Designing an antibody Fv against a phosphopantetheine-binding protein

The target, a phosphopantetheine-binding protein from Pseudozobellia sp. WGM2: EKQLAAIWQEVLGREKIGIKDDFFELGGHSLNAMKLISKILSEFDTQISLETLFHNPTIAQIRNEIDEINWVNKQESNKENDEIYYI

The starting Fv, its heavy chain (HC) and light chain (LC) each numbered sequentially: VH: EVQLLESGGGLVQPGGSLRLSCAASGFTFDDFIMSWVRQAPGKGLEWVSAIIDESGVMYYADSVKGRFTISRDNSKNTLYLQMNSLRDEDTAVYYCAKGGVEDPDEYFDDWGQGTLVTVSS VL: DIQMTQSPSSLSASVGDRVTITCQASQDVRQYVNWYQQRPGKAPKLLIFEANNLQTGVPSRFSGSGSGTDFTFTISSLQPEDIATYYCQQLFRMPLTFGQGTKLEIK

This is the structural model for those sequences.
């Protein structure tokens, strides 16, 4: 949560970010969303789609998405996931 | 002074391949989202693809998805577009554009002069 | 995909006229609209960013307004060098769609 808050703060240029604040209500758009997704990939080794962010635009929601992806990856350790980085 | 110089355009048959390059200078290339935008002769602008870094965060228009691959080499300050399975409707001038994320006046603030791709039998 | 619909598709005006071009988004794009000028044979040039902000070095006769879905681009007093095609673009959601363009000619 603190790491995600730091990413939100850096991308949006804000000092105060609540975990239920909507990224797109605070100045988010497609281009800075790409930066956010890139930083999440770098820090959590987890690729969040732009569509996932539009539907789940808060720190709390994205934390849950990261946790769920990591759970699925543990259960499917031998499977390819074609939707993660080819498209 | 920002400069974006596209190259690699030309005449190619349908089903063929081309690789476009965009050489960048005058800014910190690594910090910027880079995009390709195309314009068919006599037509409007169409966004094609964008890439933020070498790590695989990239997006494509539906019209080119699966056929075109955007990439960048930050050590060479160069943006690429690999175009495969070319179709007649891919005929266009292809522009390289700089799309920053820090300041809103940097979103598509600099464009190259374009390179022409003609797909014709 | 968010559609950007420009009106008119073309127009002719005299030097000194006030010219207005509109752009309508199919969905709310907040203020994230850019306006571009493309002179014949040249690359597009950014004029207006975030709906109503004038890019550095752009003459003050150019302006923009609007938010949400309805956007307006205005040239207050048309000059001969303003012959070009003008495009709006939304940057709120991928794909970053452009309007179809408005071709401006001098009578």
């Amino acid at each position: 949560e603190k790491q995600l808050a730091a990413i939100w703060q850096e991308v949006l240029g804000r000092e105060k970010i609540g975990i239920k604040d909507d990224f797109f209500e605070l100045g988010g758009h497609s281009l800075n969303a790409m930066k956010l997704i890139s930083k999440i990939l770098s820090e959590f080794d987890t690729q969040i789609s732009l569509e996932t962010l539009f539907h789940n635009p808060t720190i709390a929601q994205i934390r849950n998405e990261i946790d769920e992806i990591n759970w699925v990856n543990k259960q499917e350790s031998n499977k390819e996931n074609d939707e993660i980085y080819y498209i | 002074e920002v400069q974006l110089l596209e190259s690699g355009g030309g005449l190619v048959q349908p089903g063929g391949s081309l690789r476009l390059s965009c050489a960048a200078s005058g800014f910190t290339f690594d910090d910027f989202i880079m995009s390709w935008v195309r314009q068919a002769p006599g037509k409007g602008l169409e966004w094609v693809s964008a890439i933020i870094d070498e790590s695989g965060v990239m997006y494509y228009a539906d019209s080119v998805k699966g056929r075109f691959t955007i990439s960048r080499d930050n050590s060479k300050n160069t943006l690429y577009l690999q175009m495969n399975s070319l179709r007649d409707e891919d005929t266009a001038v292809y522009y390289c554009a700089k799309g920053g994320v820090e300041d809103p006046d940097e979103y598509f603030d600099d464009w190259g002069q374009g390179t022409l791709v003609t797909v014709s039998s | 995909d968010i559609q950007m619909t420009q009106s008119p598709s073309s127009l002719s005006a005299s030097v000194g006229d006030r010219v207005t071009i509109t752009c309508q988004a199919s969905q709310d794009v907040r203020q994230y609209v850019n306006w571009y000028q493309q002179r014949p044979g040249k690359a597009p040039k950014l004029l207006i960013f975030e709906a109503n902000n004038l890019q550095t070095g752009v003459p003050s006769r150019f302006s923009g307004s609007g938010s949400g879905t309805d956007f307006t681009f205005t040239i207050s007093s048309l000059q001969p060098e303003d012959i070009a095609t003008y495009y709006c673009q939304q940057l709120f959601r991928m794909p970053l769609t452009f309007g179809q363009g408005t071709k401006l000619e001098i009578k």

Every structure and every change in binding described here is a computed prediction, unconfirmed by experiment.

1. What does HC E106Y do in CDR-H3? Result: the variant is predicted to bind worse than the start. Glu106 has no stable contact, and tyrosine only grazes the target's His29. Meanwhile HC Val101 and Glu102 lose the target's Lys35, salt bridge included, and HC Tyr107 loses its hydrogen bond to His29. The ring may unsettle the loop.

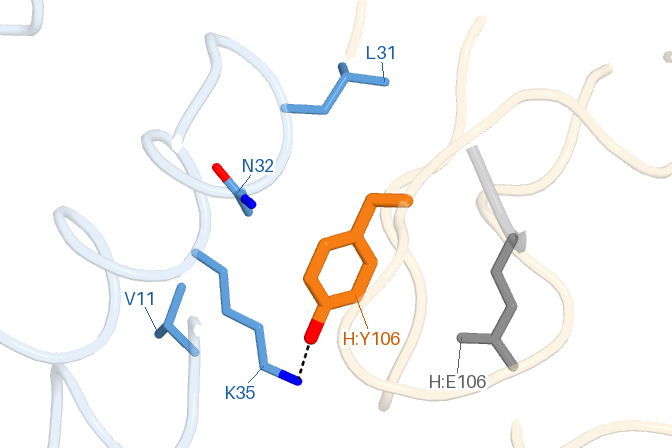
HC E106Y near the target's Leu31, Asn32 and Lys35, old binder overlaid on the new pose, with the old side chain gray, the new orange and the target blue. Each close-up shows one of several predicted models, with close polar atoms joined by dashes; the description keeps to bonds found in a majority of the models.

2. What about HC P104G, in the same loop? Result: predicted binding is worse. Proline has no lasting contact, and glycine merely brushes the target's His29 and Lys35, yet the same neighbouring interactions vanish as in step 1. Proline's rigidity probably helps hold them in place.

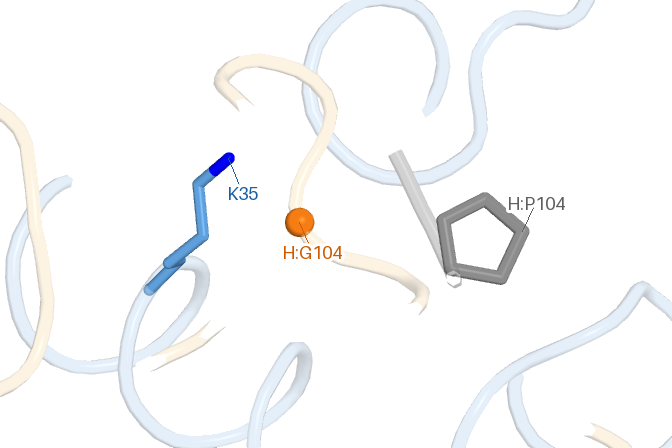
HC P104G near the target's Lys35, old binder overlaid on the new pose.

3. How does LC F92T fare in CDR-L3? Result: it is predicted to bind far worse. Phe92 lies against the target's Phe24 and His29 while its backbone hydrogen-bonds to Ser30. With threonine, no reliable pose emerges, perhaps because a small polar side chain cannot cover that aromatic patch.

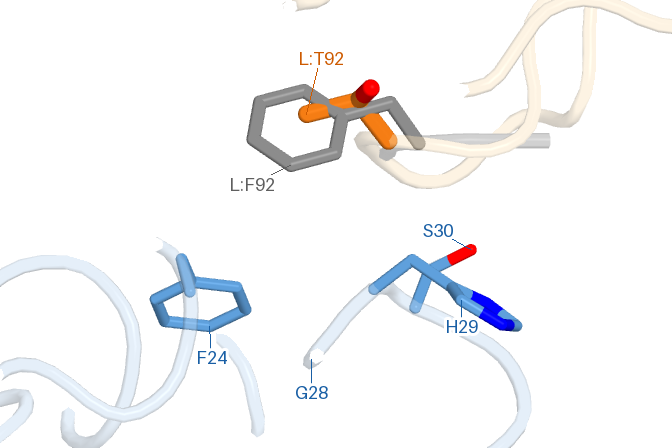
LC F92T with the target's Phe24, His29 and Ser30.

4. And LC L96S, further along that loop? Result: binding is expected to be far worse. Leu96 only skims the target's Ser30 and Leu31, yet serine leaves the pose uncertain. Such light contact does not explain the loss; leucine may support the binder's own structure.

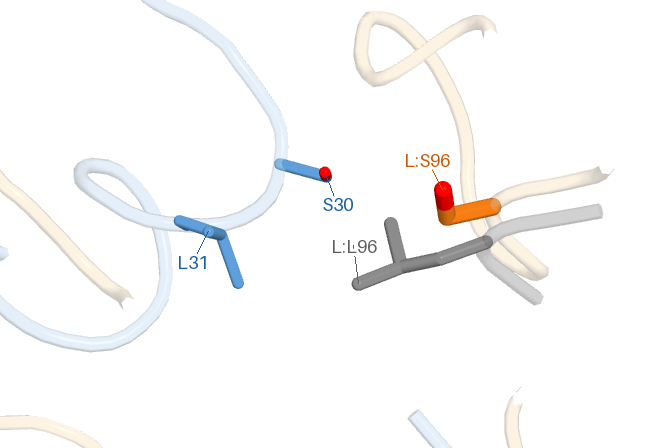
LC L96S with the target's Ser30 and Leu31.

5. What happens with HC G56L in CDR-H2? Result: it is predicted to bind better and becomes the running best. Glycine hardly reaches the target's Gln47, whereas Leu56 hydrogen-bonds to it through its backbone. Replacing flexible glycine may steady the loop in a shape that suits this bond.

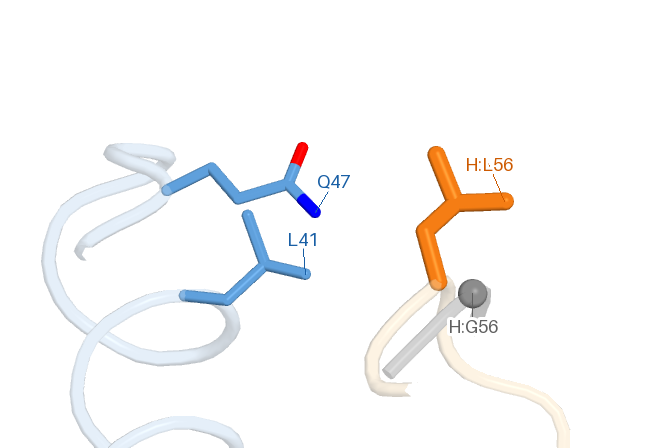
HC G56L with the target's Leu41 and Gln47.

6. What comes of combining HC S55T, LC L91F and LC F92W? Result: predicted binding is about the same, and the swaps are not kept. Thr55 just reaches the target's Leu41, Phe91 adds contact with His29 and Leu31, and Trp92 still covers Phe24 and His29. However, LC Arg93 and Met94 lose their backbone bonds to Ser30, so gains and losses may cancel.

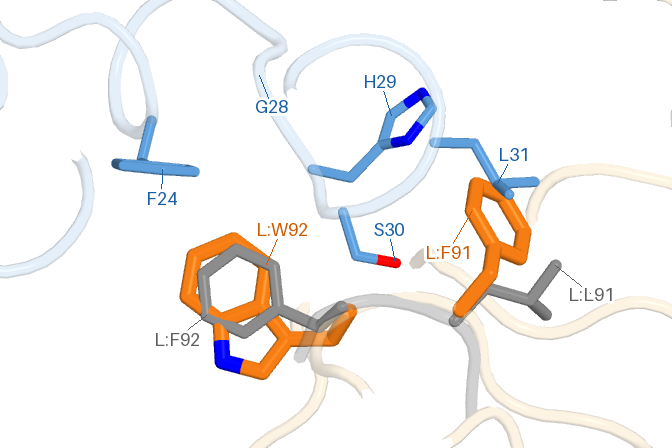
LC L91F and F92W with the target's Phe24, His29, Ser30 and Leu31.

7. What does LC L91I do by itself? Result: it is predicted to bind about equally well, so the running best stands. Isoleucine keeps the backbone bond to the target's Ser30 and adds contact with His29 and Leu31. HC Tyr107 stops resting against those same residues, which suggests an exchange with little net gain.

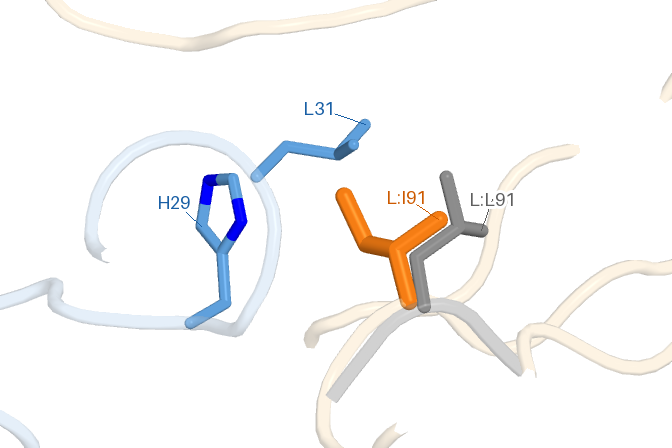
LC L91I with the target's His29 and Leu31.

8. How do HC I33V, HC Y59F and LC Y32G fare together? Result: the trio is predicted to bind worse. In CDR-H1, the shorter Val33 keeps the target's Met34 but loses Leu31. Phe59 lacks the hydroxyl that bonded to the target's Leu50 backbone, and in CDR-L1, Gly32 gives up both Gly27 and His29. LC Leu91 and Phe92 gain contacts, apparently too little to compensate. No single swap can be blamed.

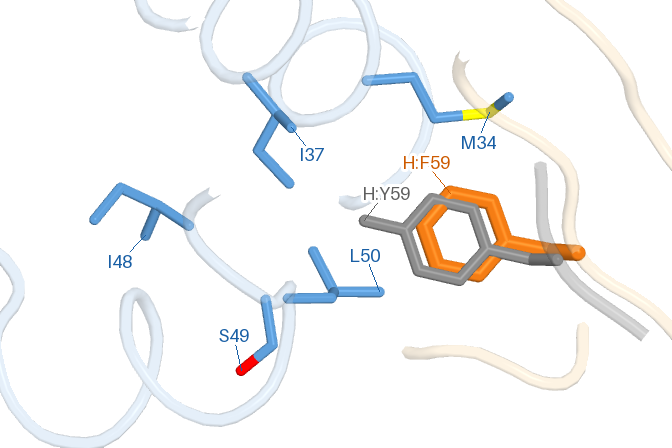
HC Y59F with the target's Met34, Ile37 and Leu50.

9. What if HC E106Y and LC L91I are joined by LC Y32F? Result: this design is predicted to bind better, and all three swaps enter the running best. Tyr106 now meets the target's His29, Leu31, Asn32 and Lys35, hydrogen-bonding to the last. Phe32 trades a hydrogen bond to the Gly27 backbone for close contact along Gly27, Gly28 and His29. Ile91 again covers His29 and Leu31 as HC Tyr107 withdraws. Neither E106Y nor L91I helped alone, and Y32F is untested alone, so credit belongs to the combination.

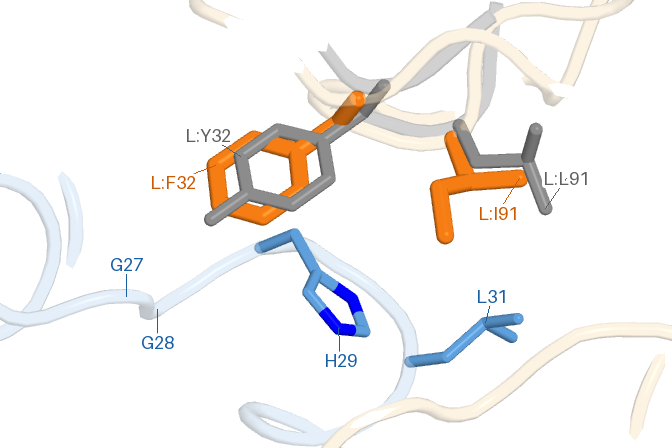
LC Y32F and L91I with the target's Gly27, Gly28, His29 and Leu31.

10. What follows from HC Y106M, LC F32N and LC R93Q? Result: the prediction is for worse binding, and the swaps are dropped. Met106 and Asn32 of the binder each retain only the target's His29. Gln93 keeps Phe54 and adds a backbone bond to Ser30. Losing the broad surfaces of both rings is a plausible cause, though the effects cannot be separated.

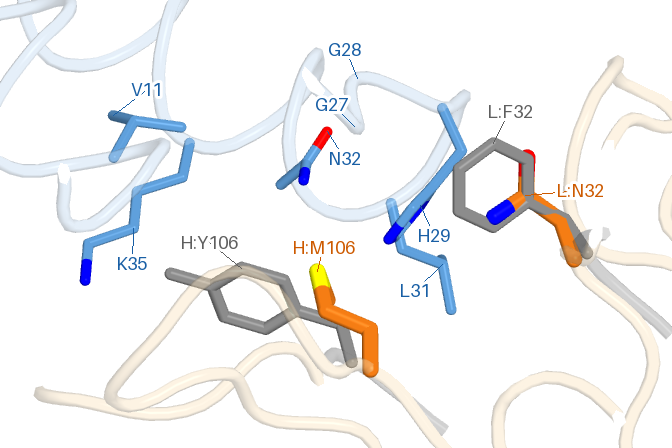
HC Y106M and LC F32N with the target's Gly27, Gly28, His29, Leu31, Asn32 and Lys35.

11. How about HC I52R with LC F32L and LC F92Y? Result: the variant is predicted to bind far worse. No dependable pose is found, so only the old contacts offer clues. Ile52 sits against the target's Met34 and Lys35, where arginine could bring crowding and charge repulsion. Phe32 and Phe92 both touch the target's His29, so any of the swaps might be responsible.

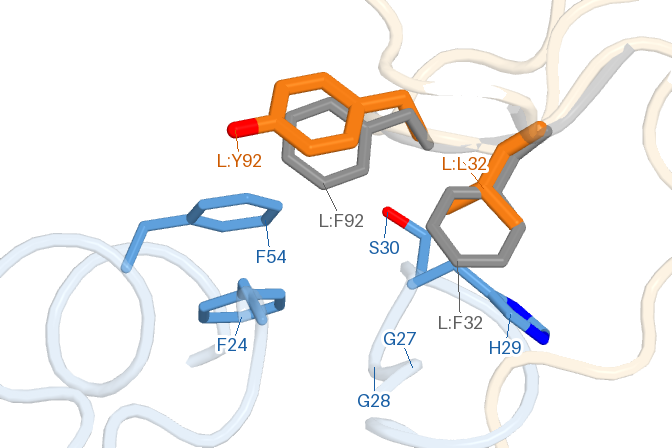
LC F32L and F92Y with the target's Phe24, Gly27, His29 and Phe54, the variant overlaid on the earlier pose.

12. What does LC M94L change in CDR-L3? Result: predicted binding is far worse. Leucine keeps the target's Ser30 and Leu50 but misses Met34, and HC Ile52 loses Met34 too. Although both side chains are hydrophobic, methionine's longer, unbranched shape seems to fit this spot better.

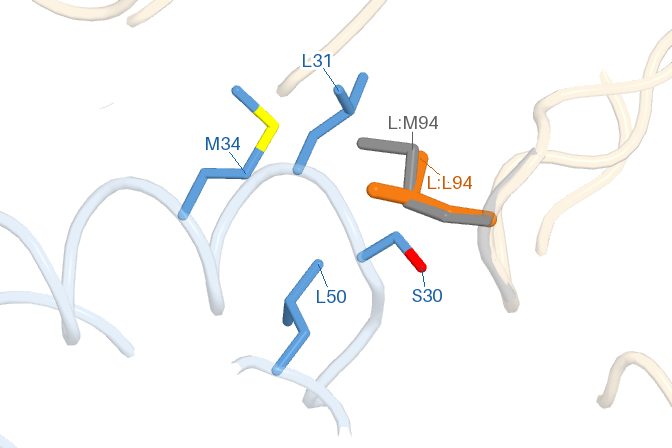
LC M94L with the target's Ser30, Met34 and Leu50.

13. And HC V57M in CDR-H2? Result: it is expected to bind worse. Valine touches the target's Ile37 and Ser38, while methionine holds only Ile37. A compact, branched side chain probably sits more snugly against this helix.

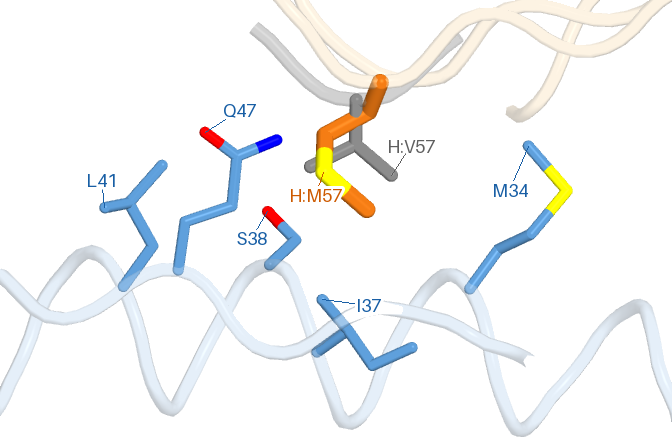
HC V57M with the target's Met34, Ile37 and Ser38.

14. What is the effect of HC G99A at the base of CDR-H3? Result: the variant is predicted to bind better and takes over as the running best. Neither residue has a stable target contact. Yet HC Val101 gains the target's Leu31 and Asn32, and HC Glu102 regains its salt bridge to Lys35, while HC Tyr106 lets go of His29, Leu31 and Asn32. The added methyl group likely acts by reshaping the loop.

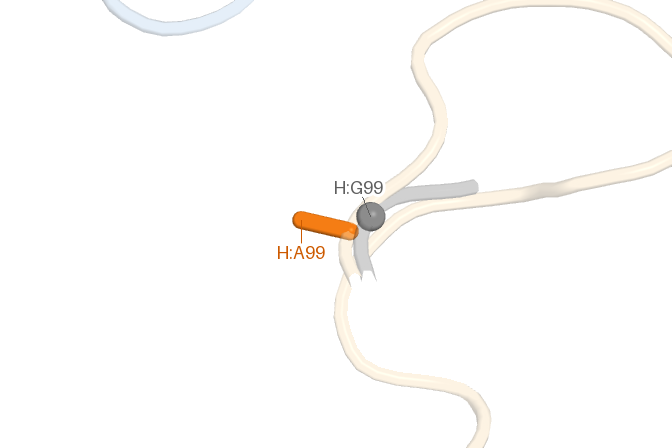
HC G99A, with no target residue near enough to be drawn.

15. How does LC M94Q compare? Result: far worse binding is predicted. Glutamine keeps the backbone bond to the target's Ser30 and the contact with Leu50, but loses Met34. The pose shifts, HC Ala50 and Ile52 also leave Met34, and HC Leu56 loses its bond to Gln47. Together with step 12, this suggests that the site needs both methionine's reach and its nonpolar character.

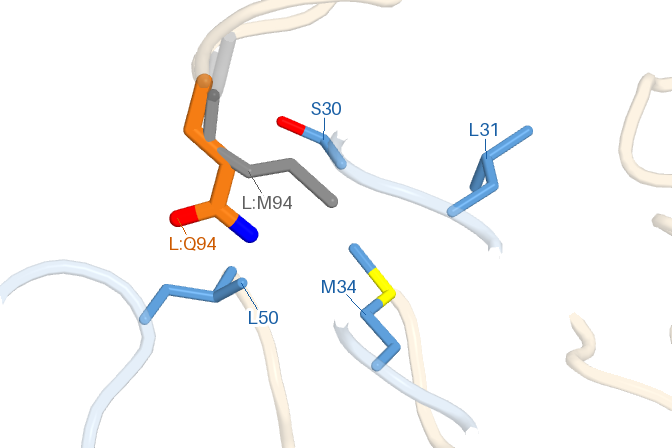
LC M94Q with the target's Ser30, Met34 and Leu50.

16. What does HC L56F do in CDR-H2? Result: predicted binding is essentially unchanged, and leucine stays. Phenylalanine loses leucine's contact with the target's Leu41 but preserves the backbone bond to Gln47. That fits the idea that backbone shape matters more here than the particular side chain.

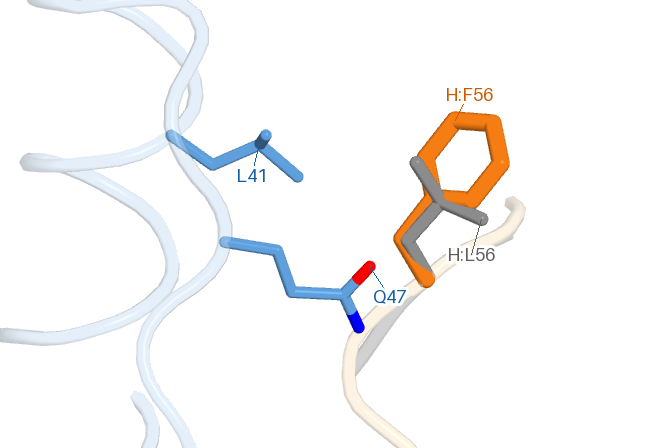
HC L56F with the target's Leu41 and Gln47.

17. What about HC I33F in CDR-H1? Result: it is predicted to bind far worse. Phenylalanine touches the target's Leu31 and Met34 just as isoleucine does, but HC Ala50 loses Met34, and HC Val101 loses Leu31 and Asn32. Although HC Tyr106 regains His29 and Leu31, the bulkier ring probably crowds its neighbours.

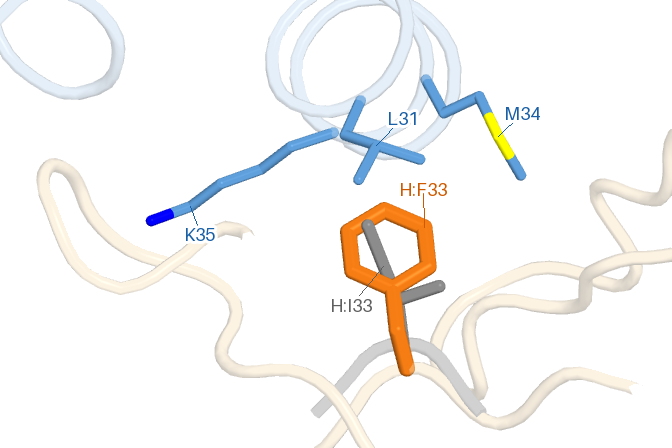
HC I33F with the target's Leu31, Met34 and Lys35.

The best design overall comes from step 14 and is predicted to bind far better than the start. It carries HC G56L, G99A and E106Y, with LC Y32F and L91I: VH: EVQLLESGGGLVQPGGSLRLSCAASGFTFDDFIMSWVRQAPGKGLEWVSAIIDESLVMYYADSVKGRFTISRDNSKNTLYLQMNSLRDEDTAVYYCAKAGVEDPDYYFDDWGQGTLVTVSS VL: DIQMTQSPSSLSASVGDRVTITCQASQDVRQFVNWYQQRPGKAPKLLIFEANNLQTGVPSRFSGSGSGTDFTFTISSLQPEDIATYYCQQIFRMPLTFGQGTKLEIK

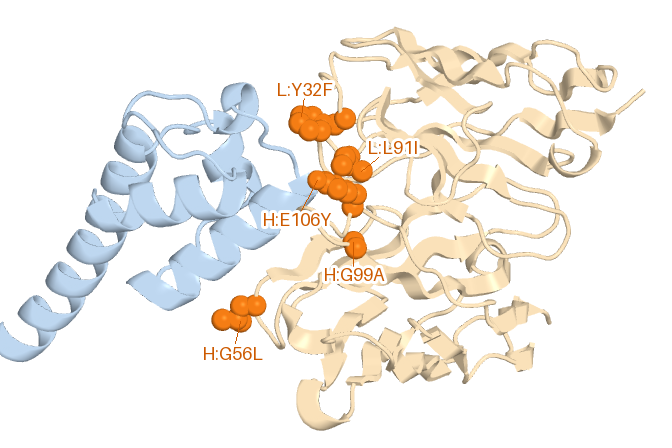
The whole final complex, target pale blue and binder pale orange, with side chains changed from the start as orange spheres.

So what does this target want? Around its Phe24 and Gly27 to Leu31, the predictions favor rings at LC 32 and 92, a hydrophobic residue at LC 91, and a CDR-L3 backbone placed to hydrogen-bond with Ser30. Around its Met34, they favor closely fitted nonpolar side chains: LC Met94 and HC Ile33, Ile52 and Val57, with HC Tyr59 alongside.

The polar anchors in the modelled complex are HC Glu102 to the target's Lys35, HC Asp53 to Ser38, HC Tyr107 to His29, the HC Leu56 backbone to Gln47, and LC Arg30 to Glu25. The predictions also favor restrained loops, with leucine or phenylalanine at HC 56, alanine at HC 99 and proline at HC 104. Tyrosine at HC 106 is favored only alongside other swaps.

They argue against small polar residues at LC 92 and 96, leucine or glutamine at LC 94, and extra bulk at HC 33 or 57.